Mutating a minibinder against a Cytophagales DUF559 protein

The target is a DUF559 domain-containing protein from Cytophagales, and the sequence used here may be a single domain of it. The site lies where strands and a helix meet, offering nonpolar side chains, exposed backbone and several charged groups.

Target sequence: MSQLIHNRKHMEAVRRDLRKGPTDAEARLWERLRNSQLLGRKFRRQHSVGMYVLDFYCPAERLAVEVDGSAHAPAEARQHDAERDATLAQLAIHTLRVTNNEVEMDIDAVLAKIIACFSR

Starting binder, 69 residues: DRLERLEEIYEGLMQRAIEYFLGQLAAVRAAARETGDEAEARRIERELTAQAKRTYEALDRRHEELVAQ

A model of the two together, with the target as the first chain:
């Protein structure tokens, strides 16, 4: 009886996701980082540094937080990420990578990982 | 308002310093590809890294001093 309604709502959600910019996980994490609410640290989203765009960046800690969309990323993509992270680390920018699933399943654990990176 | 202004200045200076050193690293790596001299490139990269850290520390120290006033 309600199968047609469920199928319609599912397709509407899929279409909405395809048109979106930042992921839902990124949006959820931003709501917890914005307005310096995480131990007084200011975060910026989609922060540019040179040719890199960082999902979230805390200038006071020189900490980047990246929300990866795929746990099954190809080896070439993982190598590019590692090279990017190493270059930023040479310049004292630390990168924490978390997955969409980690944010969706337990955002408080993600926030704890971020806090653990604070050194200043 | 004063603290917000100081933060904006600090973030701007730090951003420019980071971008400067990223540019210098890219130039060193490009030169190494042409010459093949990877040992020289690594030496220069270590010097750039040390210089960057000194620059960041100076910016941090100045910002802390101004905030404390």
């Amino acid at each position: 009886m309600s199968q047609l309604i469920h199928n319609r709502k599912h397709m509407e959600a899929v279409r909405r996701d395809l048109r979106k910019g930042p992921t839902d996980a990124e949006a959820r994490l931003w709501e917890r980082l914005r307005n310096s609410q995480l131990l007084g640290r200011k975060f910026r989203r989609q922060h540019s540094v040179g040719m890199y765009v960082l999902d979230f960046y805390c200038p006071a800690e020189r900490l980047a937080v990246e929300v990866d969309g795929s746990a099954h990323a190809p080896a070439e993509a993982r190598q590019h990420d590692a090279e990017r992270d190493a270059t930023l680390a040479q310049l004292a920018i630390h990168t924490l990578r978390v997955t969409n699933n980690e944010v969706e399943m337990d955002i408080d654990a993600v926030l704890a990982k971020i806090i653990a990176c604070f050194s200043r | 308002d004063r603290l917000e202004r100081l933060e904006e200045i600090y973030e701007g200076l730090m951003q420019r310093a980071i971008e400067y050193f990223l540019g210098q690293l890219a130039a060193v790596r490009a030169a190494a590809r042409e010459t093949g001299d990877e040992a020289e490139a690594r030496r220069i990269e270590r010097e750039l890294t040390a210089q960057a850290k000194r620059t960041y520390e100076a910016l941090d120290r100045r910002h802390e001093e101004l905030v404390a006033q």

All structures and binding effects described here are computed, and none has been measured.

On the target, His47, Ser48, Val49, Tyr52 and Arg62 lie in strands, Pro59, Thr87, Gln90 and Leu91 in helices, and Arg44, Gly50, Ala92 and Ile93 in loops. The binder meets them with two helices, the first contributing Glu11, Gln15, Ile18, Glu19, Phe21, Leu22, Leu25 and Arg29, and the second Glu45, Tyr56 and Asp60. Every mutation below is in the binder. Each variant is built on and compared with the working design, the best one so far, which at first is the starting binder.

The first variant combines Ile18Asn and Leu25Glu on the first helix. Ile18 rests against the target's Val49 and Ile93, and Leu25 against its Leu91. The pair is predicted to be severely damaging and is set aside. The variant has no reliable pose. Both mutations put polar groups against nonpolar surface, where they would probably shed water without finding partners, but their separate costs are unknown.

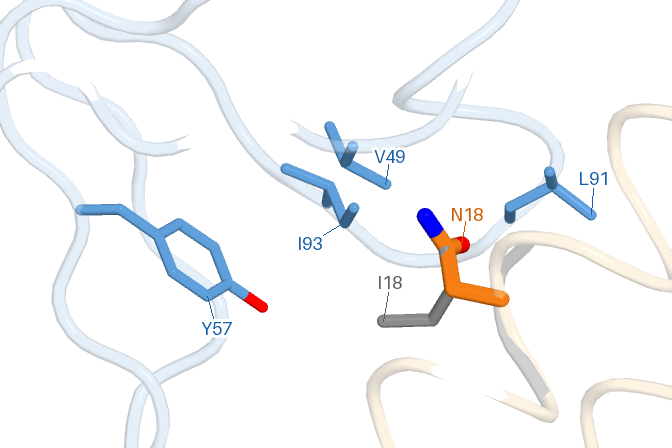
Ile18Asn, overlaid on the earlier design's pose, with the old side chain in gray, the new one in orange and the target's Val49, Tyr57, Leu91 and Ile93 in blue. Each close-up shows one of several predicted models, with close polar atoms joined by dashes; a bond that most other predictions lack is treated as absent in the text.

Leu59Ile changes a second-helix residue that makes no persistent contact with the target. It is predicted to be tolerated, with little change either way, and the working design keeps leucine. Ile59 also stays clear of the target, although the binder's Ile18 loses its contact with Val49. Swapping similar nonpolar side chains away from the interface probably disturbs little.

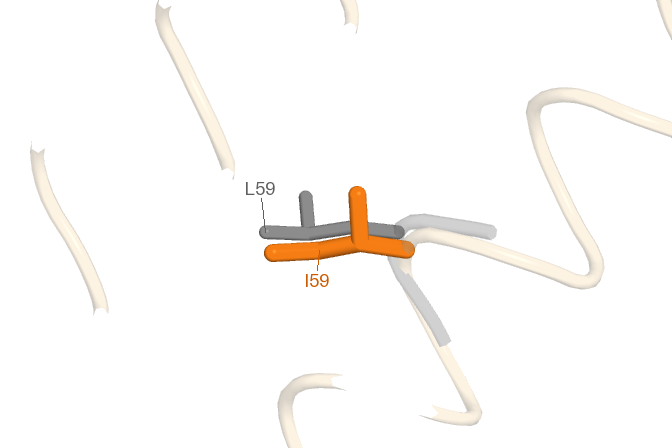
Leu59Ile, with no target residue near enough to be drawn.

Glu8Arg and Tyr10Arg come together near the start of the first helix. Glu8 has no lasting target contact, and Tyr10 only grazes the target's Arg62 and Arg120. This variant is predicted to bind more tightly and becomes the working design. Arg8 remains out of contact, while Arg10 sits near the like charge of Arg120, which would ordinarily be unfavorable.

Farther along, the binder's Leu25 gains packing against the target's Gln90, and its Thr49 gains a hydrogen bond to the Gln90 backbone. Meanwhile the binder's Glu11 loses a salt bridge to Lys42, Ile18 loses Val49, and Phe21 loses Leu91. The binder may be settling toward Gln90, but the local contacts do not explain the gain, and neither arginine can be credited alone.

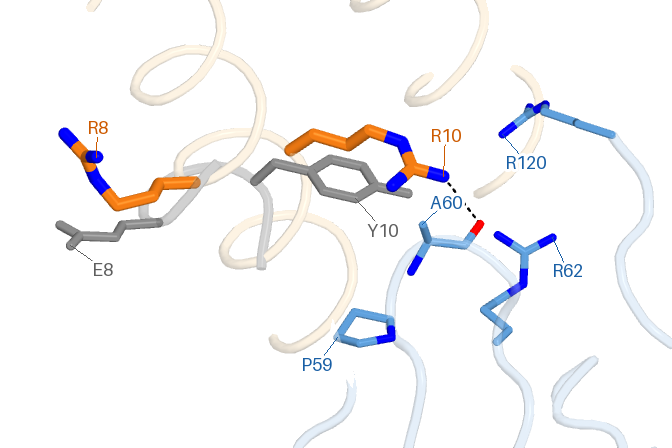
Tyr10Arg and Glu8Arg, shown with the target's Pro59, Ala60, Arg62 and Arg120.

Arg10Gly is paired with Leu25Ile. Arg10 lies close to the target's Arg120, and Leu25 leans on its Gln90. Much weaker binding is predicted, so neither mutation is kept. No dependable pose emerges. Glycine removes the like charge but tends to destabilize helices, and isoleucine branches closer to the backbone than leucine, which may spoil the fit. Either could be responsible.

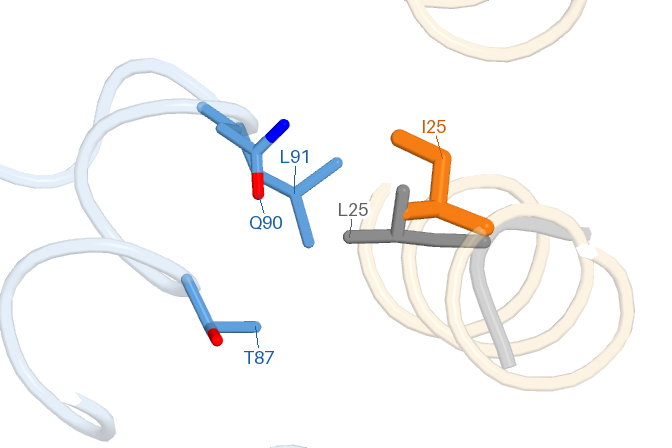
Leu25Ile, overlaid on the earlier design's pose, with the target's Thr87, Gln90 and Leu91.

Tyr56Leu replaces a second-helix ring that lies against the target's Arg62, Leu91 and Ala92 and hydrogen-bonds to the Leu91 backbone. The mutation is predicted to be damaging, and tyrosine stays. Leu56 only brushes the same residues and has no hydroxyl to make the bond. The binder's Ile18 and Phe21 recover their contacts with Val49 and Leu91, but Leu25 and Thr49 let go of Gln90. Tyrosine's reach and polar tip both seem useful here.

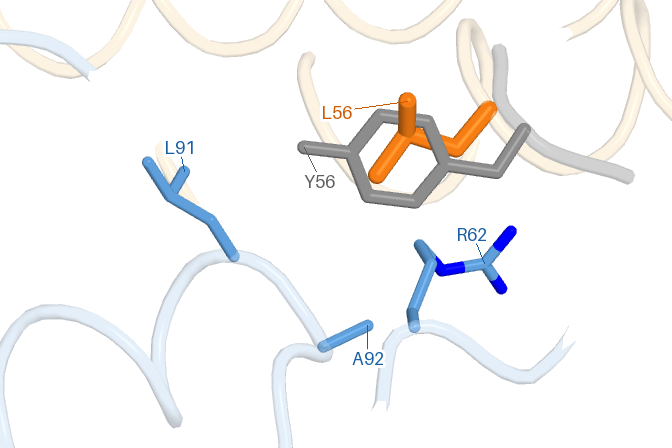
Tyr56Leu beside the target's Arg62, Leu91 and Ala92.

Leu25Tyr alters, on its own, the leucine that sits against the target's Gln90. The variant is predicted to bind far more weakly and is dropped. Its placement on the target is uncertain. A large, rigid ring may not fit the space that leucine fills, which suggests that shape matters here as well as nonpolar character.

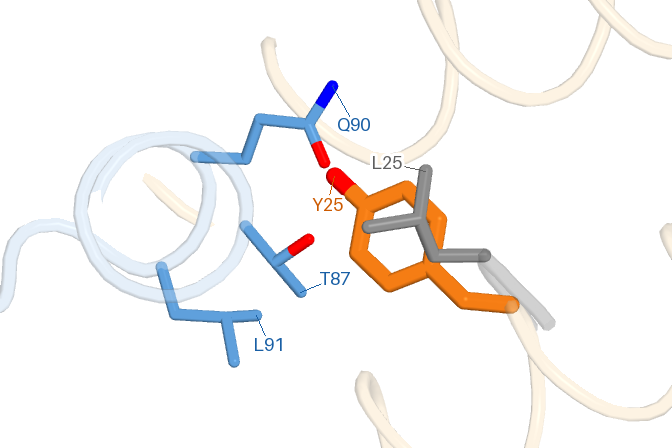
Leu25Tyr with the target's Thr87, Gln90 and Leu91.

Glu11Ser shortens a first-helix residue that forms a salt bridge with the target's Arg44 and rests on its Pro59. This is predicted to be highly damaging, and the working design is unchanged. The variant finds no convincing pose. Serine has neither the charge nor the length of glutamate, so losing the link to Arg44 is a likely cause.

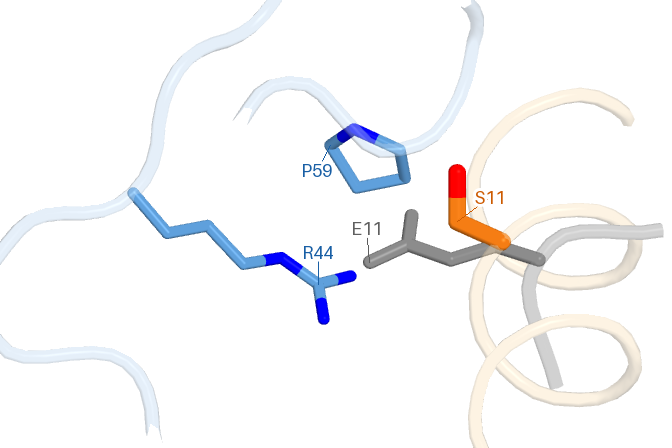
Glu11Ser near the target's Arg44 and Pro59.

Glu11Thr gives the same position, next to the target's Arg44 and Pro59, a small branched side chain. Binding is again predicted to be much weaker, and glutamate is retained. Thr11 contacts the target's Pro59 and Ala60, but the salt bridge is gone, as is the hydrogen bond from the binder's Thr49 to Gln90. Taken with the serine result, this suggests that local packing cannot replace a carboxylate that reaches Arg44.

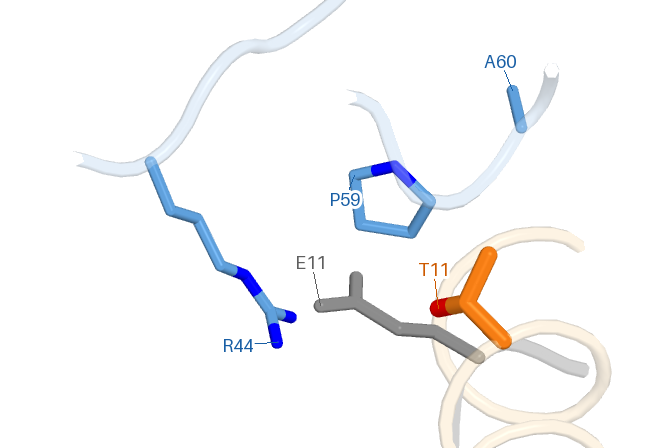
Glu11Thr with the target's Arg44, Pro59 and Ala60.

Arg29Lys changes a residue late in the first helix that hydrogen-bonds to the target's Thr87 and Gln90. The mutation is predicted to be advantageous and is carried forward. Lys29 keeps a hydrogen bond to Gln90 and now packs against Thr87 instead of bonding to it. Lysine preserves the positive charge and most of the reach, and its slimmer end may fit more easily against this target helix.

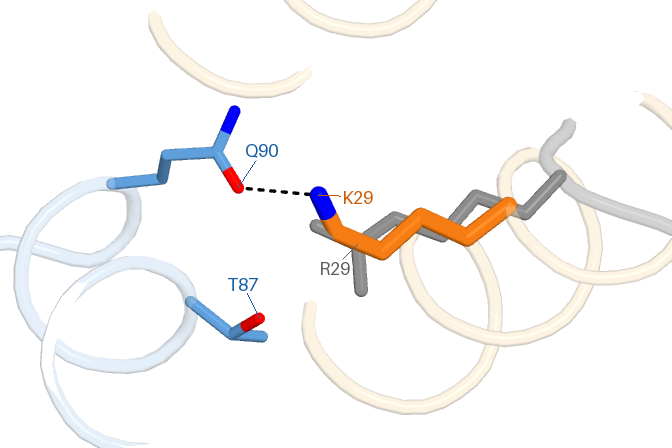
Arg29Lys alongside the target's Thr87 and Gln90.

Glu19Ile and Leu22Gln alter the middle of the first helix. Glu19 touches the target's Val49 and hydrogen-bonds to the Gly50 backbone, while Leu22 nestles among Val49, Tyr52 and Leu91. Together they are predicted to weaken binding greatly, and both are discarded. The variant cannot be placed with confidence. Isoleucine cannot make the side-chain hydrogen bond, and glutamine brings a polar amide into a nonpolar cluster, so either or both may be at fault.

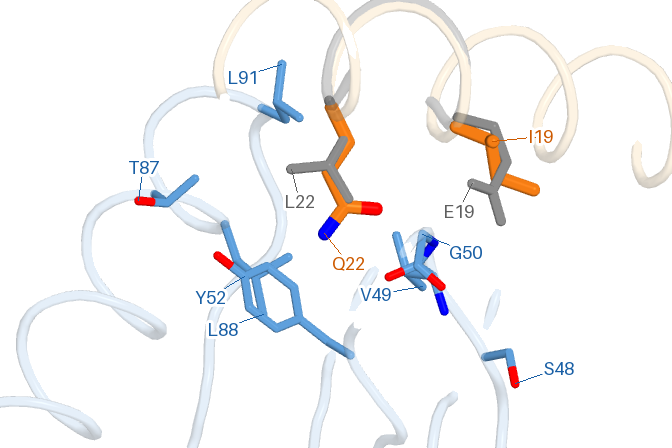
Leu22Gln and Glu19Ile, overlaid on the earlier design's pose, with the target's Ser48, Val49, Gly50, Tyr52, Thr87, Leu88 and Leu91.

Ala30Arg enlarges a first-helix residue that has no regular contact with the target. The prediction is that it is tolerated, with no clear gain, and alanine remains. Arg30 finds no partner on the target either. It probably points into solvent, where a long charged side chain is easily accommodated.

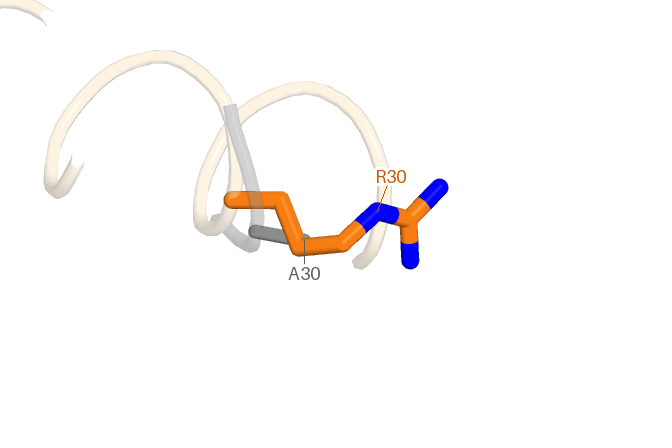
Ala30Arg, which has no target residue within drawing range.

Arg16Glu and Ala26Ile are made together on the first helix. Arg16 has no sustained target contact, and Ala26 just skims the target's Met51. Tighter binding is predicted, and both mutations enter the working design. Glu16 stays out of contact, and Ile26 lightly brushes the target's Tyr52. Such sparse contacts do not account for the gain. Extra nonpolar bulk at the edge or the altered charge might help, but the two are not tested separately.

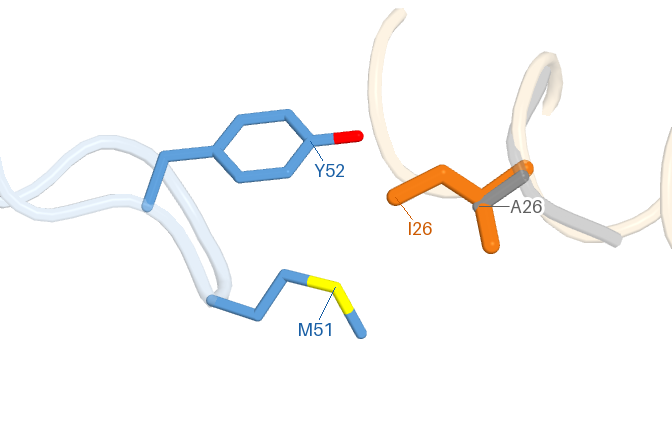
Ala26Ile near the target's Met51 and Tyr52.

Lys29Asp reverses the charge of the residue that lies along the target's Thr87 and hydrogen-bonds to Gln90. It is predicted to be strongly damaging, so lysine is kept. No trustworthy pose results. Arginine and lysine are both long, positive hydrogen-bond donors, whereas aspartate is short and negative. It probably cannot make their contacts, though length and charge are not separated here.

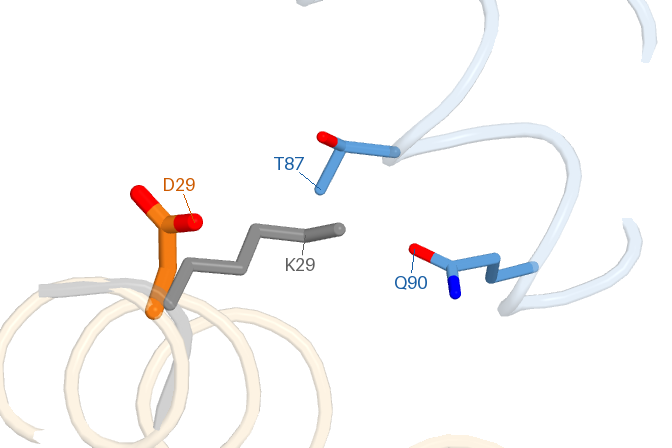
Lys29Asp, overlaid on the earlier design's pose, with the target's Thr87 and Gln90.

Glu45Leu replaces a second-helix residue that hydrogen-bonds to the target's Gln90. This variant is predicted to bind much more weakly and is not adopted. Its pose is unresolved. Leucine cannot accept a hydrogen bond, so the loss of that polar link is a plausible explanation.

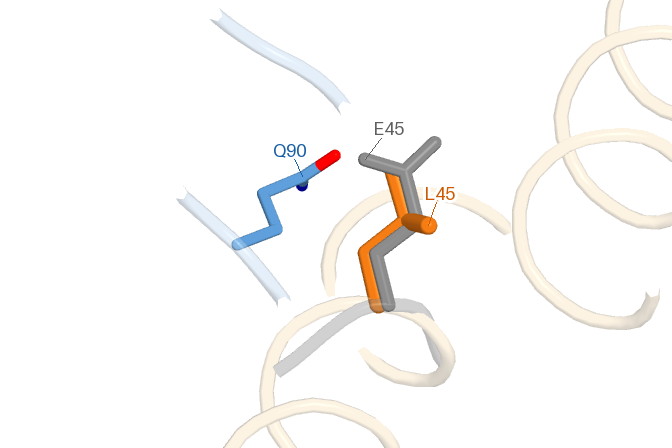
Glu45Leu, overlaid on the earlier design's pose, with the target's Gln90.

Leu25Lys and Tyr56Pro change both helices. In the current working design Leu25 fits against the target's Thr87, Gln90 and Leu91, while Tyr56 covers Arg62, Leu91 and Ala92 and bonds to the Leu91 backbone. The combination is predicted to be very damaging and is left behind. It yields no credible pose. Lysine puts a charge into a packed position, and proline removes the ring and hydroxyl while probably kinking the helix. Their shares of the loss are unknown.

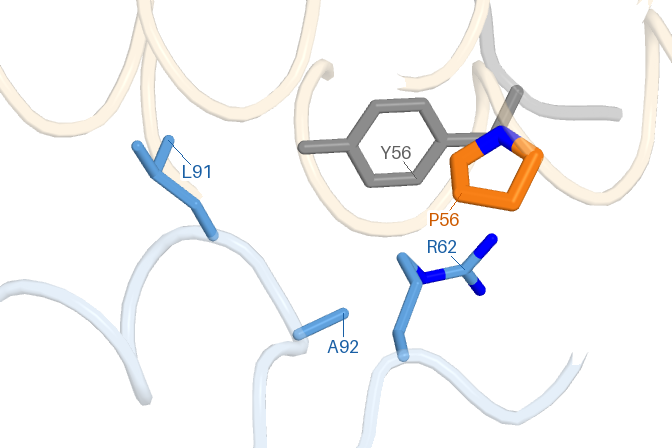
Tyr56Pro, overlaid on the earlier design's pose, with the target's Arg62, Leu91 and Ala92.

Glu45Lys and Thr49Ile change neighboring turns of the second helix. Glu45 hydrogen-bonds to the target's Gln90, and Thr49 to that residue's backbone. The pair is predicted to bind far more weakly, and the working design stands. Lys45 scarcely reaches Gln90, and Ile49 packs against it without a hydrogen bond. The binder's Leu25 also loses Gln90, and Lys29 loses both Thr87 and Gln90. The contacts around Gln90 appear to depend on one another, although neither mutation can be blamed alone.

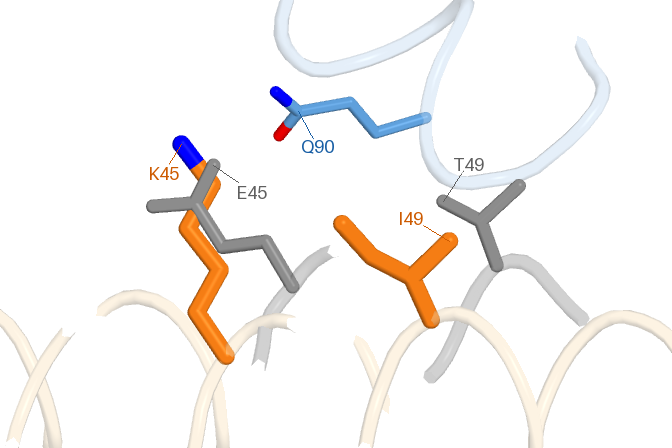
Thr49Ile and Glu45Lys around the target's Gln90.

The best design overall carries Glu8Arg, Tyr10Arg, Arg16Glu, Ala26Ile and Arg29Lys. It is predicted to bind much more tightly than the starting binder, and its modelled interface is a confident one.

Final sequence: DRLERLERIREGLMQEAIEYFLGQLIAVKAAARETGDEAEARRIERELTAQAKRTYEALDRRHEELVAQ

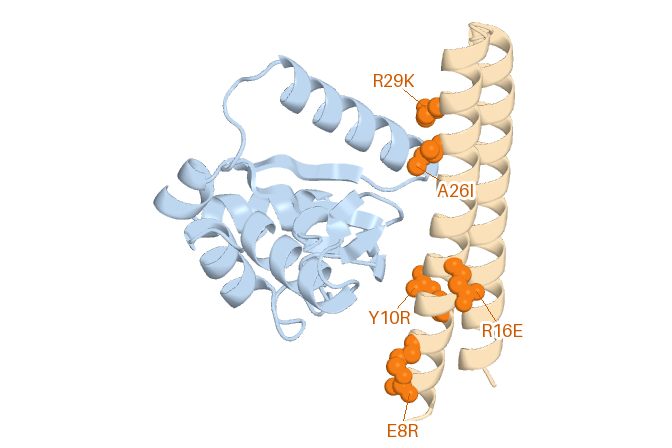
The whole final complex, with the target in pale blue, the binder in pale orange and the side chains that differ from the start as orange spheres.

For this target, the predictions favor a nonpolar core held between polar anchors. The core uses the binder's Ile18 against the target's Ile93, Leu22 against Val49, Tyr52 and Leu91, and Leu25 against Thr87, Gln90 and Leu91. Every variant that changes one of these fares much worse, though only Leu25Tyr is tested alone. Position 56 favors tyrosine over leucine, probably because it can both pack and bond to the Leu91 backbone.

At one end, the predictions favor glutamate at binder position 11 to pair with the target's Arg44. At the other, they favor a group of binder residues around the target's Gln90: a long positive side chain at 29, with lysine preferred to arginine, glutamate at 45 and, less certainly, threonine at 49. Between them, the binder's Gln15 bonds to His47 and the Ser48 backbone, and Glu19 to the Gly50 backbone, but neither is tested in isolation.

The predictions argue against shortening the anchors at 11 and 29, removing the hydrogen-bond acceptor at 45, placing a bulky ring at 25, and probably against polar groups in the core or glycine and proline within the helices. Binder positions 30 and 59 tolerate the changes tried, while the paired mutations at 8 and 10 and at 16 and 26 are favored for reasons the contacts leave open.